Side-chain preferences of a minibinder against a SnoaL-like protein

The target was a SnoaL-like domain-containing protein. Its site comprised a pocket lined by helices and strands, an adjoining strand with an exposed edge, and the loops on either side.

Target sequence: MDESHCRHLIEHYLQAYNRFDIDAMLAVLAHNVRFENHSGNQLTMVTEGIDAFGELARQSAPLFREREQRLLELTFKDDVALASIGWRGVFAQDIPDGPSAGTELALQGHSEFAFEDGRIVRIVDRS

Starting sequence of the 65-residue binder: MLRKVRAEIEDARDPETGKPVLVVTFYDENGNQIGRFVAPVPEKSRRSAEFFERFFRWITRVALR

The two are predicted to dock like this:
Amino acid sequence: MDESHCRHLIEHYLQAYNRFDIDAMLAVLAHNVRFENHSGNQLTMVTEGIDAFGELARQSAPLFREREQRLLELTFKDDVALASIGWRGVFAQDIPDGPSAGTELALQGHSEFAFEDGRIVRIVDRS
Amino acid sequence: MLRKVRAEIEDARDPETGKPVLVVTFYDENGNQIGRFVAPVPEKSRRSAEFFERFFRWITRVALR
Repeated sequence: MDESHCRHLIEHYLQAYNRFDIDAMLAVLAHNVRFENHSGNQLTMVTEGIDAFGELARQSAPLFREREQRLLELTFKDDVALASIGWRGVFAQDIPDGPSAGTELALQGHSEFAFEDGRIVRIVDRS
Repeated sequence: MLRKVRAEIEDARDPETGKPVLVVTFYDENGNQIGRFVAPVPEKSRRSAEFFERFFRWITRVALR
């Protein structure tokens, strides 16, 4: 799969994310998609398969009344896309033991995307 | 294990409303800013840097997905 197609899949995912369209986010993922989160070189979360990914996405989306991922940089190494992401969100409601509704959070993140059969098959977030 | 994220808390004012806010900035081990959080000042008690560091680690697992 060429880099143009890989970029298109990523941009589709991010646009769907930004409009809270979970079904459109899932439409570009493989059925066996794997998601990993790494913090401080430790694996801190894993989902296996599109159903587990969808459950995570549906649990996280209601936390925010506004959210946005901006693609700041995208490079390719081997068959993997390496993305630098600017993220912004505004909380929809009070988080227990956390911020109040209307609080704004900004994050910078790095996401790695791997592809198989015209779909995203692996996502690795590192922070 | 040592913490990977460090939070700094600053008192400031919302430039639009003039109301007091807390500005919390998150840094990696190298001192690079990796996140920023603006919250209203709590009426009763202020949360610690350690609290914000735990919250940051939690939210970064799920926010992008």

All structures and effects on binding were computed from predicted interfaces, and none was measured. Each variant was compared with its parent, the best design up to that point. At the start, the binder's third strand paired with the target strand from Glu104 to Gln108, its helix lay against target Phe91, Leu105 and Leu107, and its C-terminal tail entered the pocket.

With V41D in place, the binder was predicted to outbind the parent by a wide margin, and the edit was kept. Neither valine nor aspartate held a steady target contact from this loop position. Elsewhere, binder Met1 gained hydrogen bonding to target Asn41 and binder Leu2 met target Gln42, while contacts with target Leu107 and Gln108 were lost. The benefit was presumably indirect, perhaps through the shape of the loop.

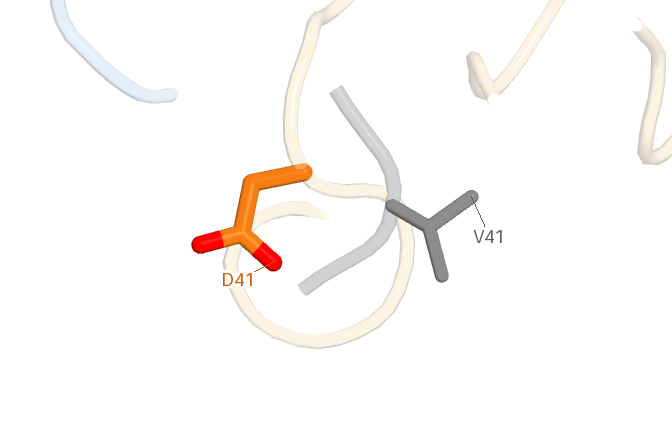
V41D, with the old binder laid onto the new pose, the old side chain gray and the new one orange; target residues, blue in close-ups, are too distant to be drawn here. The close-ups each come from a single predicted structure, whose polar contacts are dashed; some don't hold up in repeat predictions, and the text doesn't count them.

There was reason to expect that F37D made binding much weaker. Phe37, on the binder's third strand, had rested against target Pro99, Thr103 and Leu105, and the variant could not be placed reliably on the target. A carboxylate was probably too costly to bury against this largely nonpolar patch.

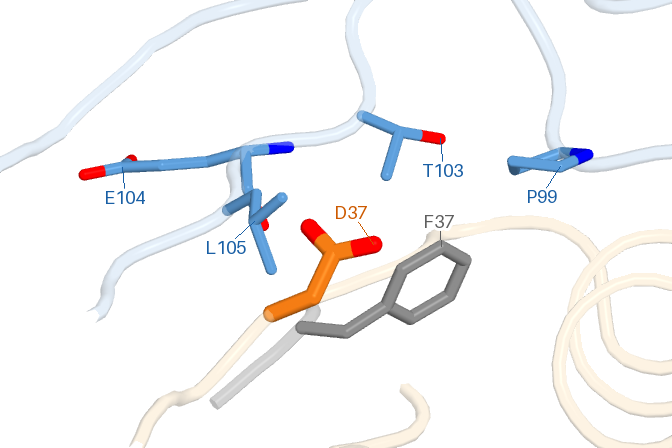
F37D, with the variant laid onto the earlier pose beside target Pro99, Thr103, Glu104 and Leu105.

The binder carrying R61M matched the parent in predicted binding and was not taken forward. Methionine lay against target Asn37 and Thr44 just as arginine had, suggesting that this helix position relied more on a long, flexible chain than on its charge.

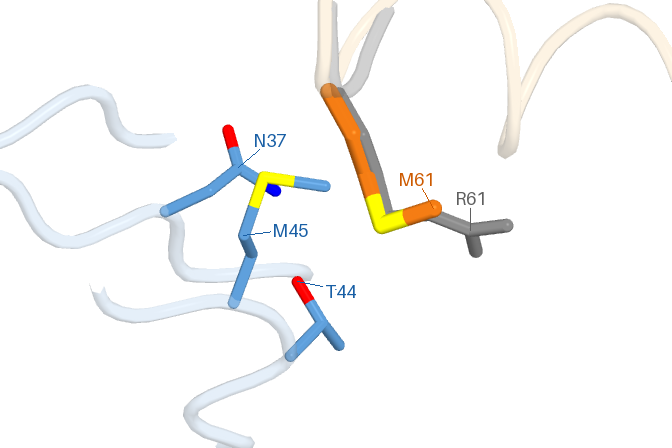
R61M beside target Asn37, Thr44 and Met45.

With R47H+L64F, the binder was expected to outbind the parent, and both edits were retained. In the binder's loop, His47 preserved arginine's hydrogen bond to the backbone of target Asp97. In its tail, Phe64 kept leucine's contacts with target Gln69 and Trp87 and also reached Ile85, Leu107 and Gly109. Strand pairing with target Gln108 returned as well. Fuller packing by the ring was a plausible cause, although neither edit was tested alone.

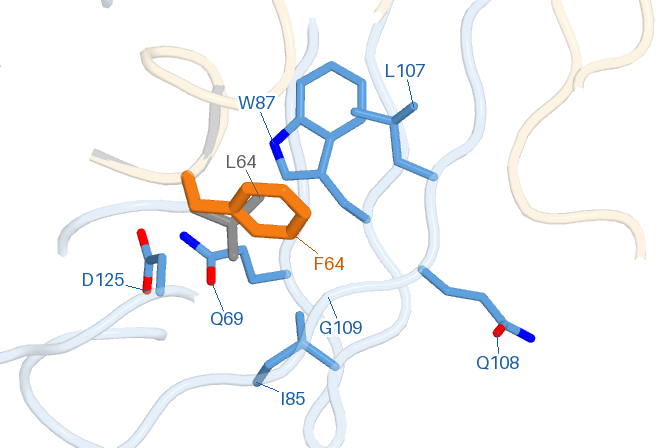
L64F among target Gln69, Ile85, Trp87, Leu107 and Gly109.

R61N was expected to make binding weaker. Binder Arg61 had lain along target Asn37, Thr44 and Met45, whereas asparagine hydrogen-bonded to the first two and packed only against the last. The new polar bonds apparently did not make up for the shorter chain.

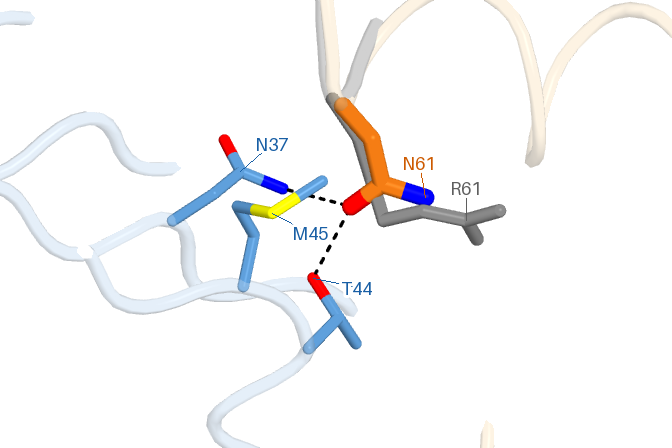
R61N beside target Asn37, Thr44 and Met45.

The variant carrying F52Y fell below the parent in modelled binding. Phe52, in the binder's helix, had no persistent target contact, while tyrosine reached target Pro99. Binder Phe55 lost its contact with target Leu105, but other contacts formed, so the interface did not clearly explain the decline.

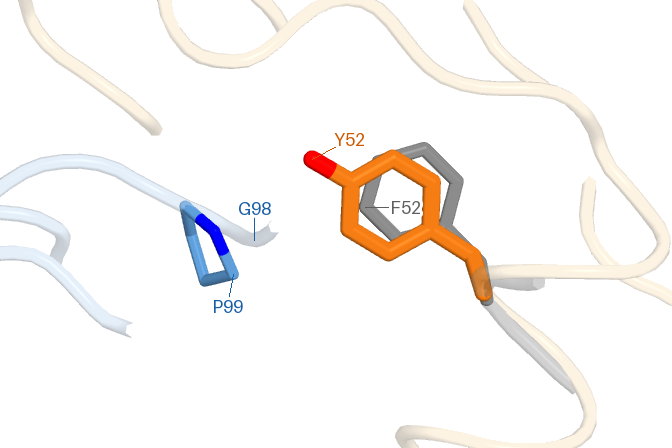
F52Y near target Gly98 and Pro99.

With H47Y+R61S in place, the binder was predicted to fall far short of the parent. Binder Tyr47 stayed against target Asp97 but moved its hydrogen bond to the backbone of Gly98. Binder Ser61 kept target Asn37 and lost Thr44 and Met45, and contacts with target Ser100 also lapsed. The result fitted a need for length at binder position 61, though either edit could have contributed.

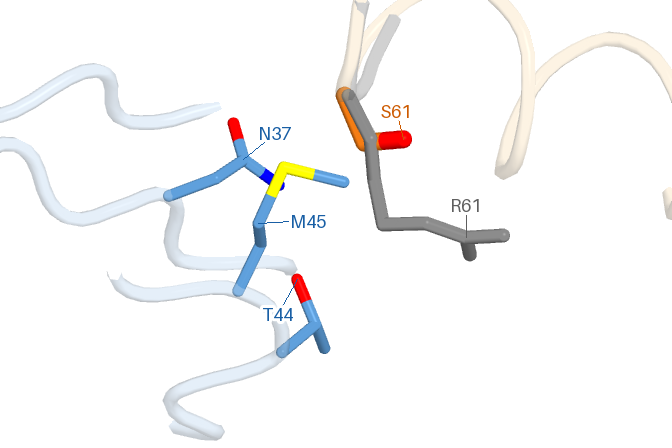
R61S beside target Asn37, Thr44 and Met45.

There was reason to expect much weaker binding from V38P. The backbone of binder Val38 had hydrogen-bonded to that of target Glu104, whereas proline only grazed Thr103 and Glu104. Proline has no amide hydrogen to donate and fits strands poorly, so it probably disrupted the pairing.

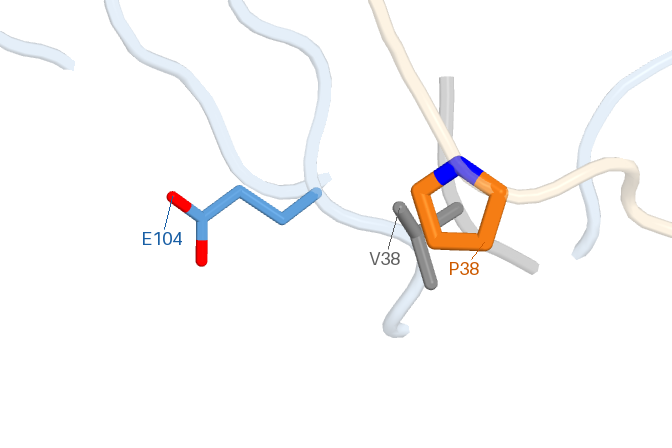
V38P opposite target Glu104.

The binder carrying G35M+R65F greatly underperformed the parent in predicted binding. On its third strand, Met35 packed against target Leu105 and Leu107, where glycine had made little contact. Its terminal Arg65 had hydrogen-bonded to target Tyr13 and Ser111 and formed a salt bridge with Asp125. Phenylalanine found nonpolar partners, including target Phe35, Phe53 and Leu56, but made none of those bonds. Their loss was a likely cause, although crowding by the methionine may also have mattered, since pairing with target Gln108 disappeared.

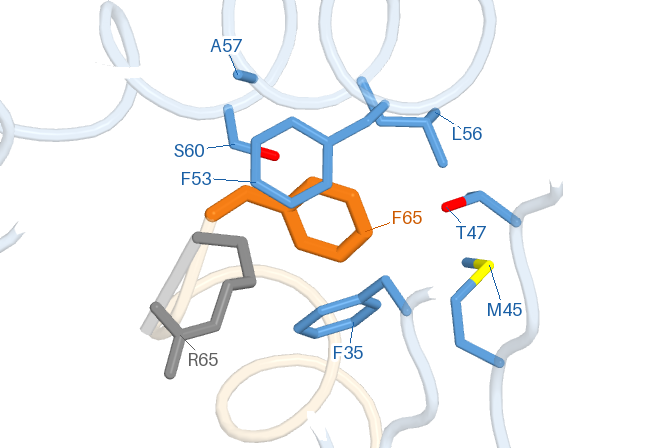
R65F among target Phe35, Met45, Thr47, Phe53, Leu56 and Ala57.

With R36K, the binder was predicted to match the parent, which was kept. Both residues bonded to target Ala106 from backbone to backbone, an interaction that should depend little on the side chain.

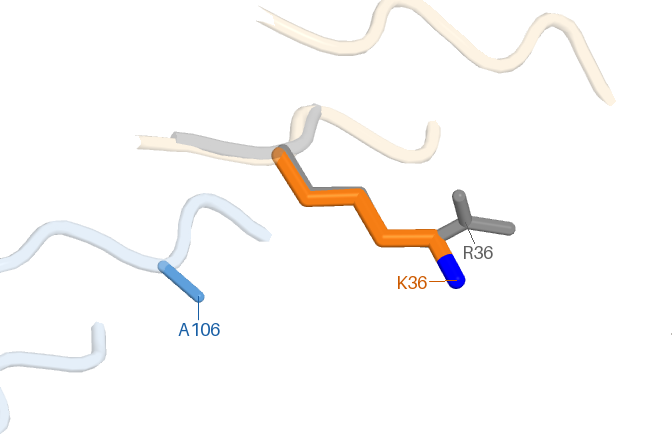
R36K opposite target Ala106.

R61F was expected to weaken binding greatly. The ring still met target Asn37 and Met45 but lost Thr44, and binder Arg65 no longer packed against target Tyr13 and Ile123. A rigid, bulky group near the end of the helix may have disturbed the seating of the tail.

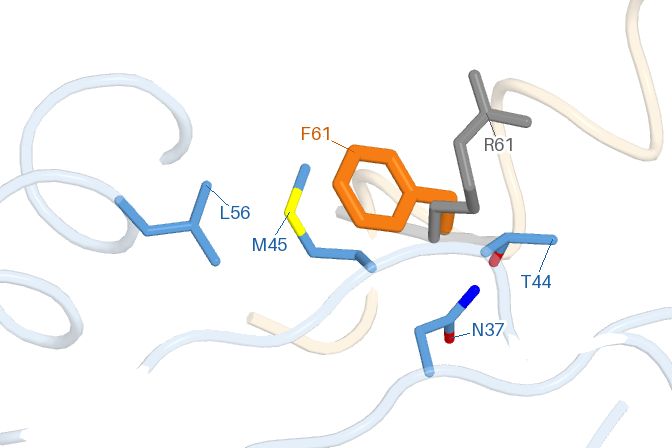
R61F beside target Asn37, Thr44, Met45 and Leu56.

The variant carrying D41T+R61E fell far below the parent in computed binding. Binder Asp41 had only brushed target Ser100, and threonine made no lasting contact. Binder Glu61 hydrogen-bonded to target Thr44 and kept Met45 but lost Asn37, while backbone bonds to target Ser39 and Glu104 disappeared. The variant both reversed a charge and removed the previously favorable aspartate, so the cost could not be assigned to either edit.

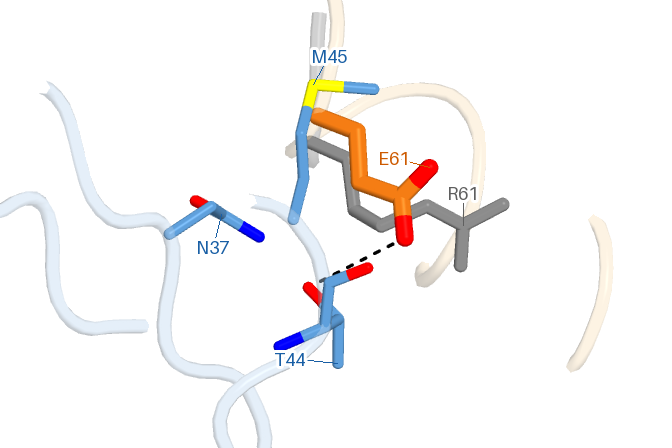
R61E beside target Asn37, Thr44 and Met45.

With F56W in place, the binder was predicted to underperform the parent. Phe56, in its helix, had sat against target Leu107, which tryptophan scarcely reached. The larger ring probably could not settle into the same space.

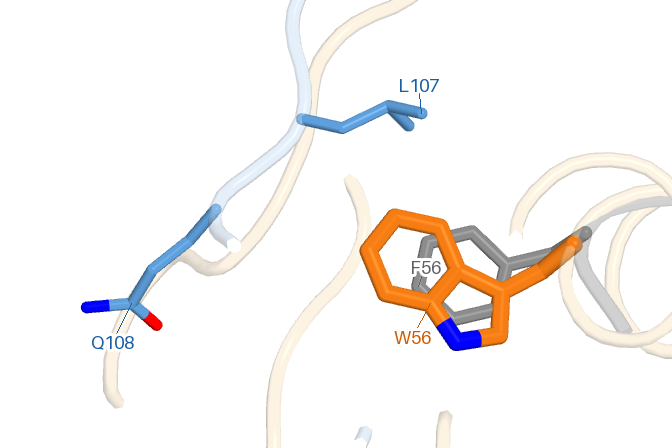
F56W near target Leu107 and Gln108.

There was reason to expect that F37L made binding stronger, and the edit was carried forward. In the parent, binder Phe37 contacted target Pro99 and Thr103; leucine kept both and added Leu105. Binder Phe55 and Val62 also gained contacts with target Ile95 and Leu56, respectively. Several poorer variants had reached target Leu105 too, so a better overall fit of the smaller hydrophobic side chain seemed a likelier explanation than that contact alone.

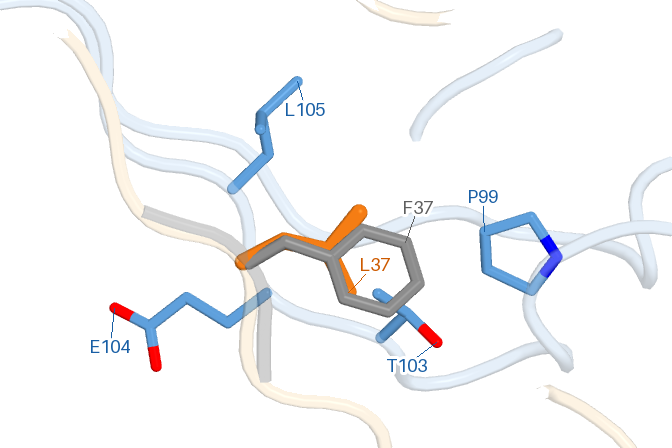
F37L beside target Pro99, Thr103, Glu104 and Leu105.

The binder carrying A39F+V62A was predicted to bind far less well than the parent. On its third strand, Phe39 kept alanine's contact with target Thr103 and added Pro99, while binder Leu37 lost both, as though displaced. In the helix, Ala62 still touched target Leu56 but lacked valine's backbone hydrogen bond to target Ser60. The two effects could not be separated.

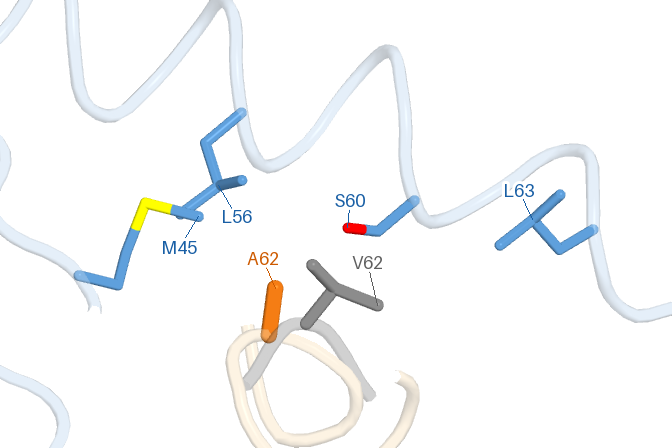
V62A near target Met45, Leu56, Ser60 and Leu63.

With K44N, the binder was expected to match the parent, and lysine was retained. Binder Lys44 had touched target Ser100 and formed a salt bridge with Asp94, whereas asparagine merely skimmed target Gly98. This salt bridge between loops apparently contributed little, perhaps because water competed for both charges.

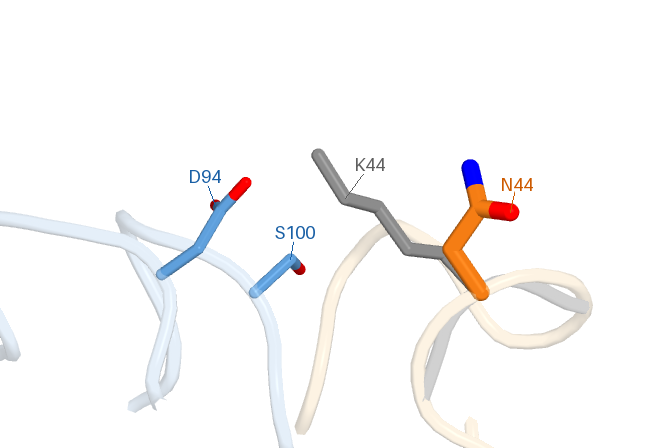
K44N near target Asp94 and Ser100.

V62Q was expected to make binding neither stronger nor weaker, and it was not adopted. Glutamine gave up valine's packing against target Leu56 but preserved the backbone bond to Ser60, and binder Thr60 gained a hydrogen bond to target Ser127. The lost packing was presumably either minor or compensated.

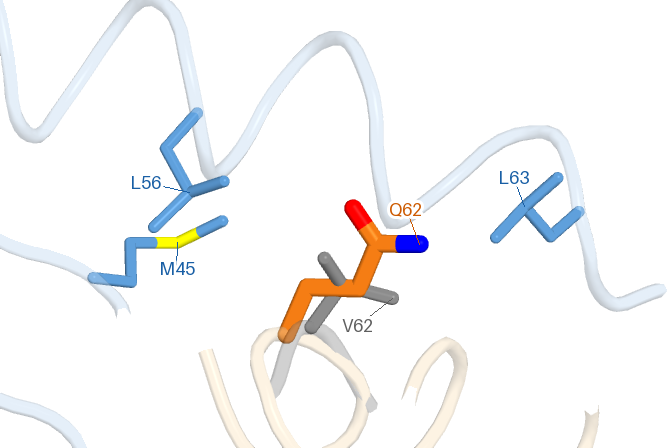
V62Q near target Met45, Leu56 and Leu63.

The variant carrying R36E+A39S was level with the parent in predicted binding and did not replace it. Binder Glu36 maintained the backbone pairing with target Ala106 despite its reversed charge. Binder Ser39 stayed against target Thr103, as alanine had, and added hydrogen bonds to it and to Ser100, with no evident net benefit for the pair of edits.

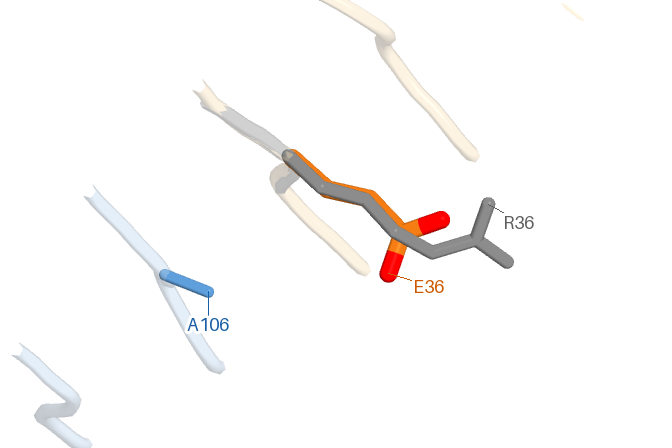
R36E opposite target Ala106.

The best design overall carried F37L+V41D+R47H+F64 in place of Leu64. It was predicted to bind far better than the starting design, and its interface was modelled with confidence.

Final sequence: MLRKVRAEIEDARDPETGKPVLVVTFYDENGNQIGRLVAPDPEKSRHSAEFFERFFRWITRVAFR

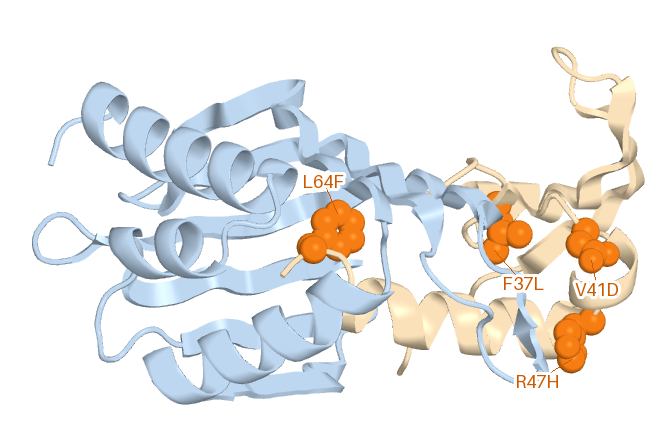
The final complex, with the target pale blue, the binder pale orange and the side chains that differ from the start as orange spheres.

Taken together, the predictions favored a binder that paired with the target's strand and filled the neighboring pocket. In the binder's tail, they favored Arg65 facing target Tyr13, Ser111 and Asp125, and Phe64 against target Ile85 and Trp87, although both preferences rested on paired edits. Binder positions 34, 36 and 38 carried the strand pairing through their backbones, with side-chain freedom at 36. Position 37 called for a hydrophobic residue, leucine ahead of phenylalanine. The helix did best with phenylalanine at 52 and 56 and a long, flexible arginine or methionine at 61, while the loop benefited from aspartate at 41.

The predictions disfavored aspartate at binder position 37, proline at 38, larger rings at 52 and 56, short or aromatic side chains at 61, and possibly bulk at 39. Added hydrogen bonds did not by themselves improve expected binding, and were a poor trade where they displaced close packing.